# Mutating a nanobody against a cupin family protein

The target was a quercetin dioxygenase-like cupin family protein from Pseudomonadota.

Target sequence, possibly one domain of the protein: MDREAFTESLTKDGFPEAVVTRKEPNVTMAVHTHPFEAKALILEGELHIVCGDEERLYQVGDVFHLAANKPHSERYGPNGVTYLVGRKE

Starting nanobody, numbered sequentially rather than by an antibody scheme: EVQLVESGGGVVQPGGSLRLSCAASGFTVNDVWAYWYRQAAGIERELIARIGRSGKIKYVDSVKGRFTISRDNSENTMYLQMNSLRAEDTGLYYCAAWILLDGGIDGAEYWGQGTLVTVSS

In silico complex, binder last:
Amino acid sequence: MDREAFTESLTKDGFPEAVVTRKEPNVTMAVHTHPFEAKALILEGELHIVCGDEERLYQVGDVFHLAANKPHSERYGPNGVTYLVGRKE
Amino acid sequence: EVQLVESGGGVVQPGGSLRLSCAASGFTVNDVWAYWYRQAAGIERELIARIGRSGKIKYVDSVKGRFTISRDNSENTMYLQMNSLRAEDTGLYYCAAWILLDGGIDGAEYWGQGTLVTVSS
Repeated sequence: MDREAFTESLTKDGFPEAVVTRKEPNVTMAVHTHPFEAKALILEGELHIVCGDEERLYQVGDVFHLAANKPHSERYGPNGVTYLVGRKE
Repeated sequence: EVQLVESGGGVVQPGGSLRLSCAASGFTVNDVWAYWYRQAAGIERELIARIGRSGKIKYVDSVKGRFTISRDNSENTMYLQMNSLRAEDTGLYYCAAWILLDGGIDGAEYWGQGTLVTVSS
């Protein structure tokens, strides 16, 4: 999905304006939650997310979608990851 | 240093009211996701009210219409107004905040030490 199409989908889904964030290479975030629904487009690098017993790899152009308060862990790839994320309460 | 300090708990009769305060330091109360939890003896902590960073408010059904969460940016304090109190509202009440560490989805949750509310006849 390109950035423009992703941004339009966020607006349709009622997400506030998204922000770009960058994560350092090879960092692992232990299982945690956040109090918002998150929807993000990968702009650079790659991201691994484990949610329950499901593991997924997200690469450039992929979209991840995490429910509020859903337990998950994250691992950033060897080149880090940059993503455009919307947060909806 | 992030700190949350609850106050305003006490002993009250059924049908009474109390206002709990949560004084915050190390962050701005409007910039976080804020919560009130309670814990009765022998039971896991229960989320009872939340106010999001956007100001969106949610309550559990058991307190809806009786409790009001709010925040005052000028005092950097969150509140829980509790009306029509019942014996089952007895417990230790905690405020908590989830604070972004970056502009993405990473953050941390901070807790106060709790304030005791006892509703007894």

All structures and outcomes here were computed rather than measured, with changes in binding judged by how a structure prediction model rated each variant's interface.

## CDR2 at E89, and CDR3 at F36

The first design made the mutations S54G/K56R in the nanobody's CDR2 loop. S54 had formed backbone and side-chain hydrogen bonds with E89, the last residue of the target sequence, while K56 only grazed it. The design ranked far worse than the starting nanobody, and the model could not place it reliably on the target. Glycine removes serine's hydroxyl and loosens the backbone, which may have undone the hold on E89, though the arginine could also have contributed. The starting nanobody remained the template, meaning the best design so far and the one on which the next was built.

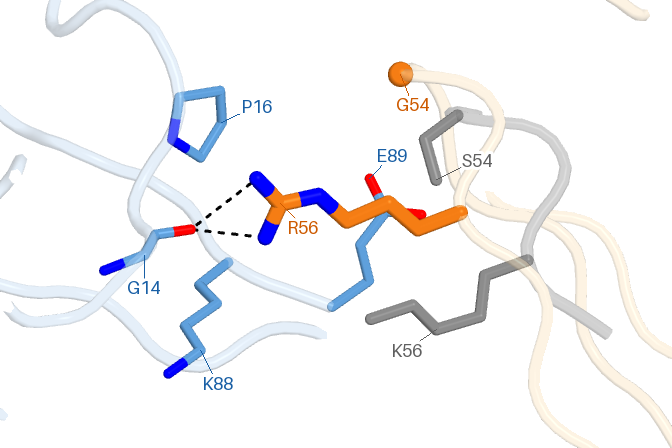
S54G/K56R near target G14, P16, K88 and E89, with old side chains in gray, new ones in orange and target residues in blue. In every panel, a dashed line is a polar contact in that particular model; the text counts only contacts that most of the models share.

Next, S54G/L100H paired the same serine mutation with one in CDR3, where L100 had rested against the ring of target F36. This combination was predicted to be very damaging, and no dependable complex emerged. Histidine is more polar than leucine and may have suited F36 poorly. Since both designs shared S54G, suspicion also fell on the glycine, but it was never tested alone.

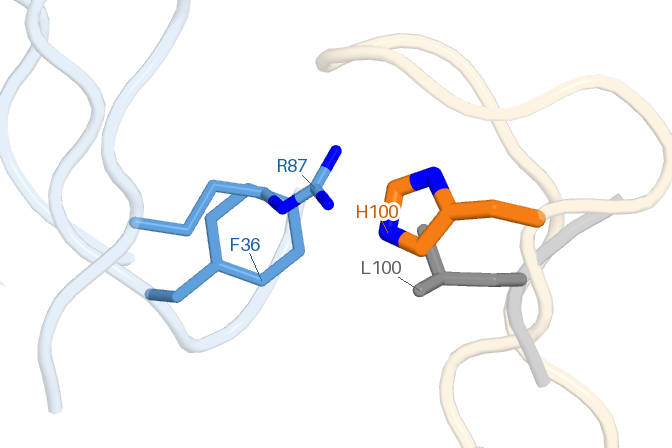
L100H beside target F36 and R87.

## CDR3 along K23, R87 and the H34 to F36 loop

G104D/D106A moved a negative charge along CDR3. G104 had made a backbone hydrogen bond with target R87. D106 had formed a salt bridge with target K23 and a hydrogen bond with Y76, while lying near the similarly charged E74. The design ranked far below the template and had no convincing position on the target. Alanine cannot replace aspartate's polar contacts, and a side chain at 104 may have crowded the loop, so either mutation could have been responsible.

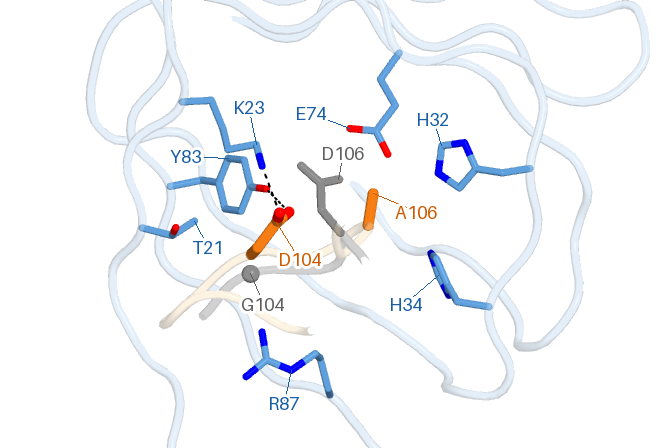
G104D/D106A among target residues including T21, K23, E74 and R87.

G104N changed only the glycine whose backbone met target R87. It too ranked far worse, leaving the model unsure how the proteins fitted together. Glycine takes up little room and allows backbone angles that other residues resist, so asparagine was probably too large or too restrictive for this part of the loop.

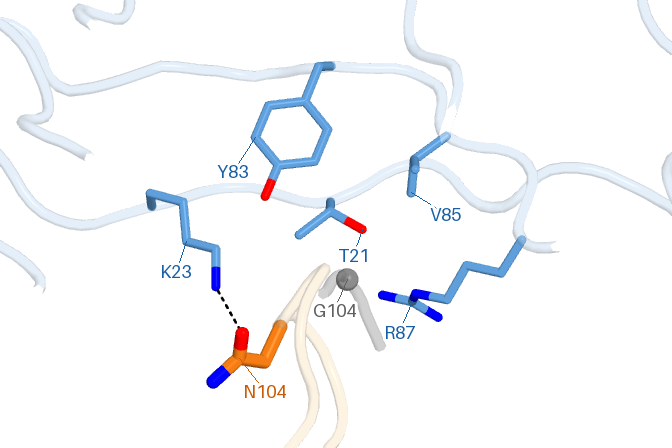
G104N with target T21, K23, Y83, V85 and R87.

D102K reversed the charge of another CDR3 aspartate that had formed a salt bridge with target K23. The predicted damage was severe, and no trustworthy arrangement was found. The likely reason was electrostatic: an attractive acid and base pair had been exchanged for lysines that would repel each other.

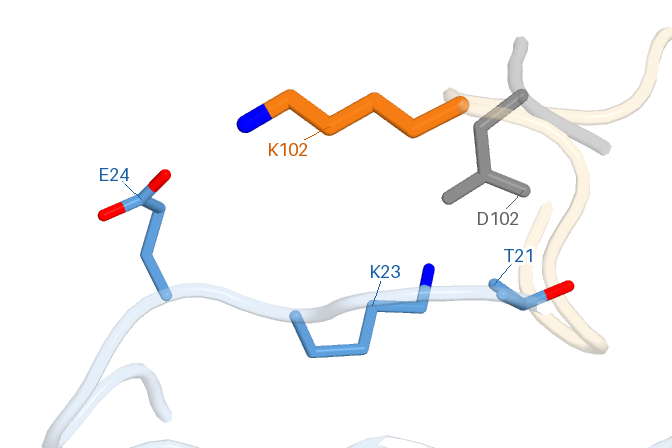
D102K near target T21, K23 and E24.

In W98R/G104Y, the glycine next to target R87 became tyrosine, and arginine replaced a tryptophan that had lain across target H34, P35 and F36. The pair ranked much worse than the template, with a complex too uncertain to read contacts from. Tryptophan's broad face suits a patch of rings, which a flexible, charged arginine would probably cover less well. However, position 104 had already rejected the smaller asparagine, so tyrosine alone might have explained the drop.

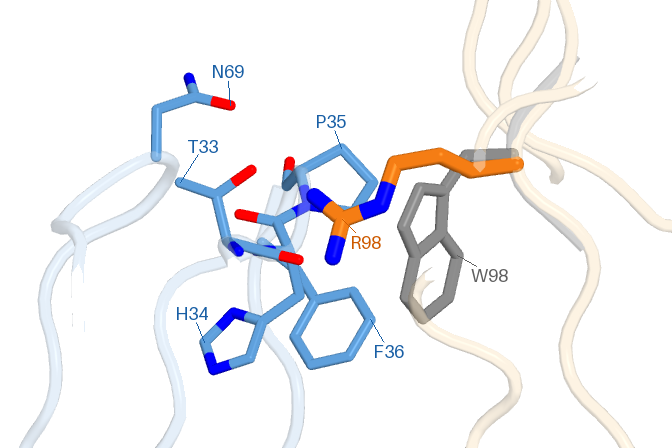
W98R, with the variant overlaid on the template's pose, beside target T33, H34, P35, F36 and N69.

## Position 52 at E89, and position 103 at R87

G52T added a small polar side chain to CDR2, where the glycine had made only glancing contact with target E89. This design ranked better and became the template. T52 both hydrogen bonded to E89 and packed against it. Threonine apparently filled available space while offering a hydroxyl, a good hydrogen bond donor for an acidic partner.

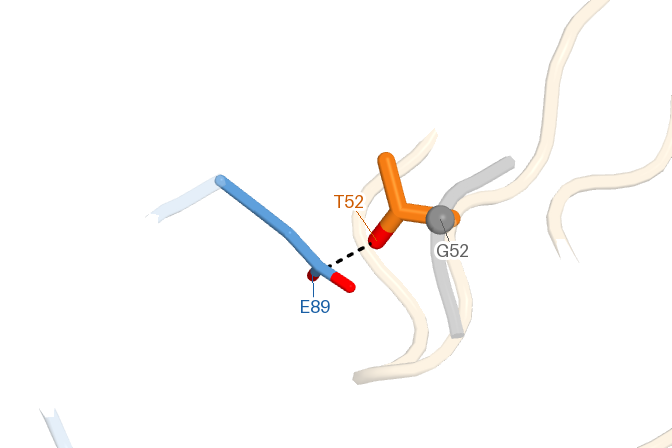
G52T next to target E89.

T52S/G103D trimmed the methyl group from that E89-facing threonine and replaced G103, which had made a backbone hydrogen bond with target R87. The pair was predicted to be advantageous, and both mutations were carried forward. S52 kept the hydrogen bond and packing at E89, D103 kept the backbone bond to R87, and the nanobody's K56 gained a hydrogen bond to the backbone of E89. Serine may have let CDR2 settle more comfortably, or aspartate may have steadied CDR3 near the target's positive charges. Their contributions could not be separated.

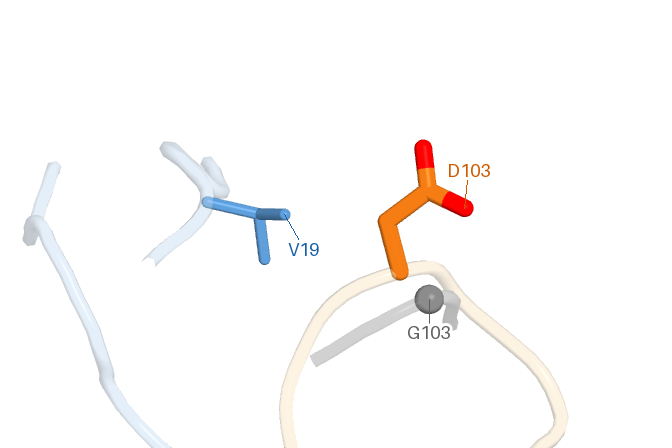
G103D near target V19.

## Around K23 and the hydrophobic patch at F64

D106S shortened and neutralized the aspartate that paired with target K23 and sat close to target E74. It ranked far worse than the new template. S106 still hydrogen bonded to K23, but other contacts shifted. The nanobody's D103 took over the K23 salt bridge from D102 and traded its backbone bond with target R87 for one with T21, while W33 in CDR1 lost its hydrogen bond to target E89. This suggested that CDR3 had slipped, at a cost greater than any relief from repulsion by E74.

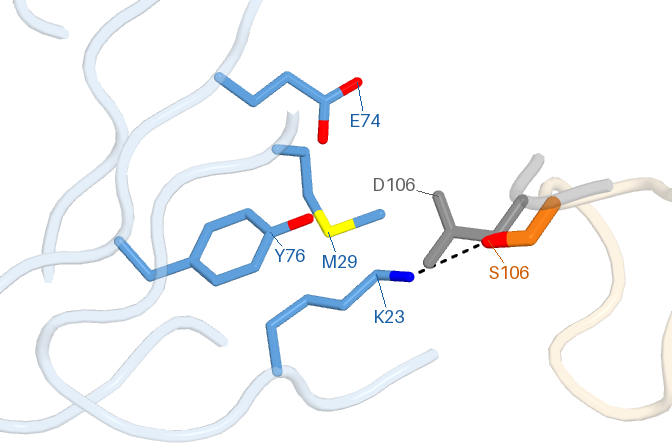
D106S with target K23, M29, E74 and Y76.

I105L/D106M replaced the same K23-paired aspartate along with its neighbor I105, which had nestled among target H34, F36, F64 and V85. The design ranked worse. L105 retained those contacts and also reached target A38, while M106 leaned on target M29 and no longer paired with K23. The added nonpolar contact may not have made up for leaving that lysine without a polar partner at 106, although leucine's different shape could have mattered too.

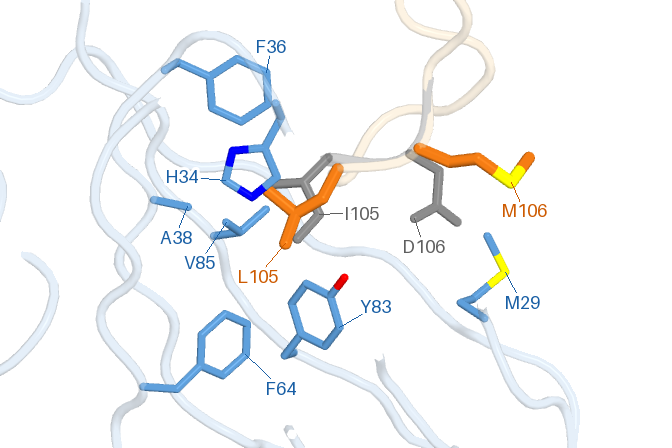
I105L/D106M among target residues including M29, F36, A38, F64 and V85.

G104A/I105N put a methyl group on the glycine bonded to target R87 and a polar amide in place of the isoleucine on the hydrophobic patch. The model predicted the pair to be damaging. A104 kept the backbone bond and touched target T21. N105 hydrogen bonded to target Y83, but of isoleucine's packing partners it kept only F36, and the nanobody's L100 lost its own contact with that ring. Reduced hydrophobic packing was a plausible cause, though alanine could not be cleared at such a sensitive position.

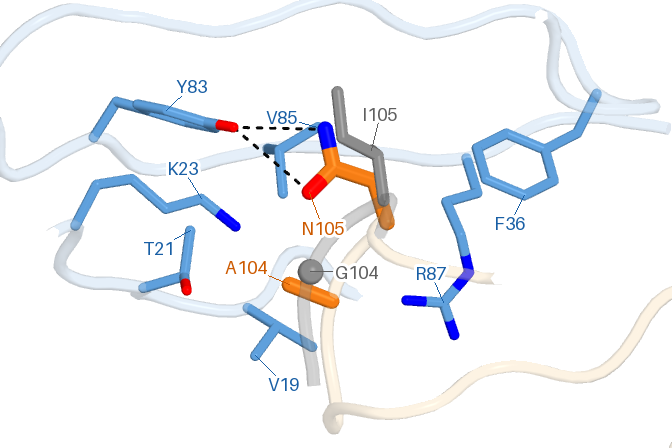
G104A/I105N with target residues including T21, F36, Y83, V85 and R87.

## Position 53 and the contacts around F36

R53S removed a CDR2 arginine that made a backbone hydrogen bond with target E89 but held its positive charge near target R87. The result ranked below the template. S53 hydrogen bonded to E89 and the like charges were no longer side by side, yet the nanobody's W33 lost its hydrogen bond to E89. Arginine may have helped organize the residues around E89, outweighing the apparent repulsion.

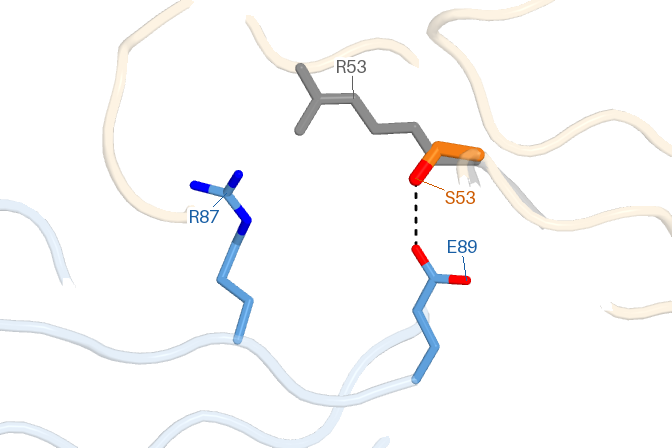
R53S beside target R87 and E89.

R53D/W98H gave position 53 a charge opposite to that of nearby target R87 and shrank the ring that covered target H34, P35 and F36. This design ranked far worse, and the model settled on no reliable complex. Aspartate might have been repelled by E89, and histidine offers less packing surface than tryptophan. Either effect, or both, could have been at work.

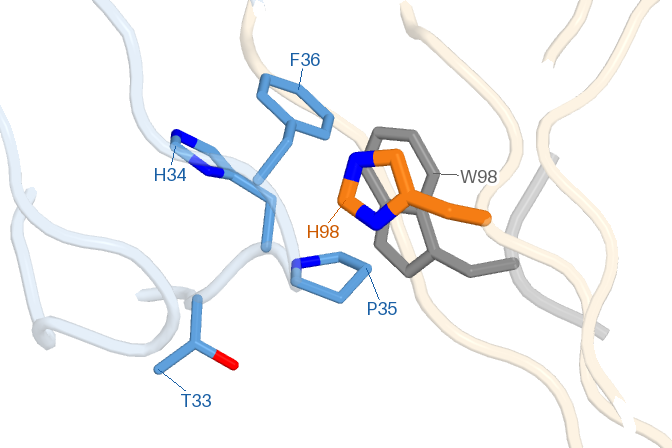
W98H against target T33, H34, P35 and F36.

L100Y exchanged the leucine touching target F36 for an aromatic residue. It was predicted to be highly damaging, and the nanobody's placement became uncertain. Aromatic rings often pack well together, but tyrosine is longer, more rigid and more polar than leucine, and it may not have fitted here. A preference for an aliphatic side chain would also agree with the earlier design containing L100H.

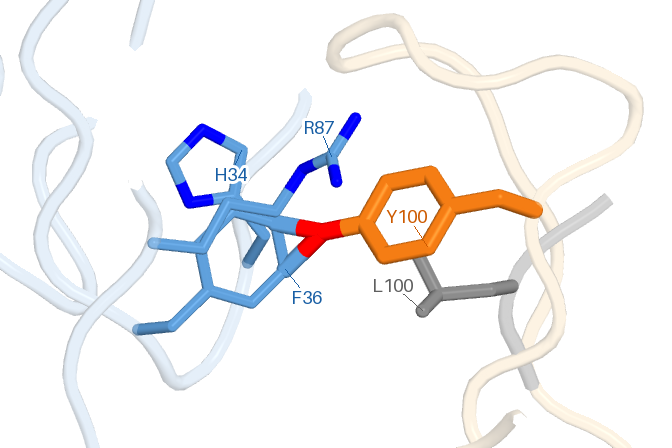
L100Y near target H34, F36 and R87.

## Charged positions in CDR3 and CDR2

D106S/E109K revisited the aspartate near target K23 and E74 and also reversed the charge of the nanobody's E109, which had no consistent contact with the target. The design ranked better and took over as the template. S106 hydrogen bonded to K23, and I105 extended its packing to target A38. This time D102 kept its salt bridge and D103 stayed with target R87.

D106S alone had ranked far worse on the same template, so E109K made the difference between those two designs. The contacts did not explain how, since K109 had no lasting partner on the target either. An effect on loop shape or overall charge was possible, and E109K was not tested without the serine.

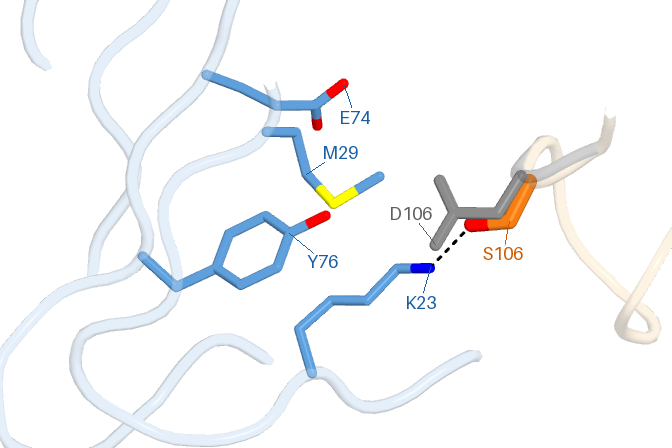
D106S, as part of D106S/E109K, with target K23, M29, E74 and Y76.

D103L placed a hydrophobic side chain on the residue whose backbone hydrogen bonded to target R87. It ranked far behind the template and yielded no credible docking. A backbone contact did not readily account for this. Both glycine and aspartate had supported that bond, so leucine's bulk, or the loss of negative charge in this template, may have disturbed the loop.

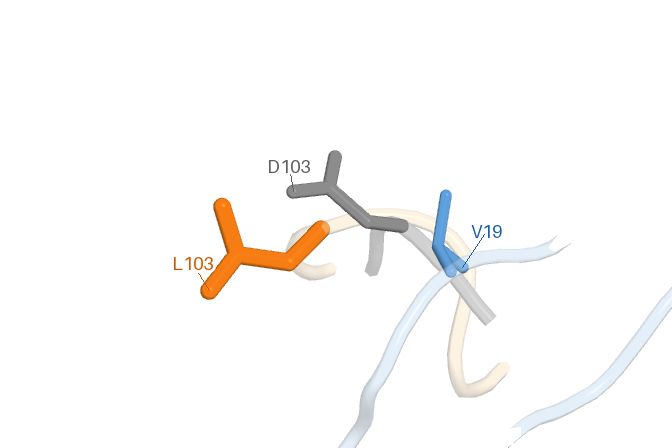
D103L, with the variant overlaid on the template's pose, near target V19.

R53Y put an aromatic ring in place of the CDR2 arginine, which in this template still lay near target R87 but no longer made its backbone bond to E89. The mutation was predicted to be very damaging, with no well-defined complex. Arginine's direct contacts gave little reason for so large a drop. As with serine and aspartate at this position, the result was consistent with an indirect role for arginine in positioning CDR2.

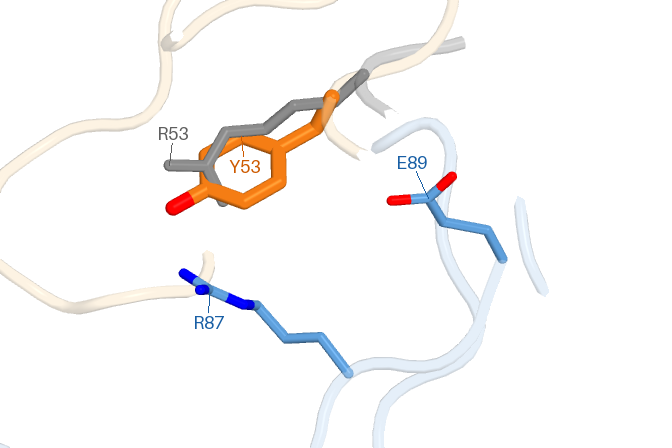
R53Y beside target R87 and E89.

## The whole interface

The best design overall was the one produced by D106S/E109K. Relative to the starting nanobody it carried G52S/G103D/D106S/E109K, and it ranked far better, with a confidently predicted interface.

Its sequence: EVQLVESGGGVVQPGGSLRLSCAASGFTVNDVWAYWYRQAAGIERELIARISRSGKIKYVDSVKGRFTISRDNSENTMYLQMNSLRAEDTGLYYCAAWILLDDGISGAKYWGQGTLVTVSS

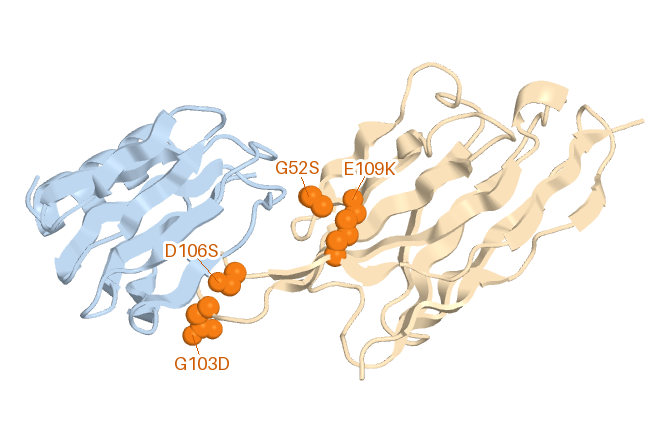
The whole final complex, with the target in pale blue, the nanobody in pale orange and side chains that differ from the start as orange spheres.

Against this target, the predictions favored a binder that surrounded E89 with hydrogen bonds. The nanobody's W33, S52, S54 and K56 supplied them, and a small hydroxyl side chain at 52 was preferred to glycine. Arginine was favored at 53 despite its closeness to target R87.

The target's H34, P35 and F36, with neighboring A38, F64 and V85, called for hydrophobic packing. In the best design, this came from broad tryptophan rings at binder positions 33 and 98 and aliphatic side chains at 100 and 105. The binder's backbone at 103 and 104 held target R87, with aspartate and glycine the best-ranked pair there. Target K23 was best served by an acid at binder position 102 and a polar residue at 106, where serine was favored only alongside K109.

The predictions argued most directly against a positive charge at 102, leucine at 103, asparagine at 104, tyrosine at 100 and replacing R53. Designs that removed the hydroxyl at 54, replaced W98, put other side chains at 104 or made 105 polar also ranked lower, though each carried a second mutation, so those warnings were less certain.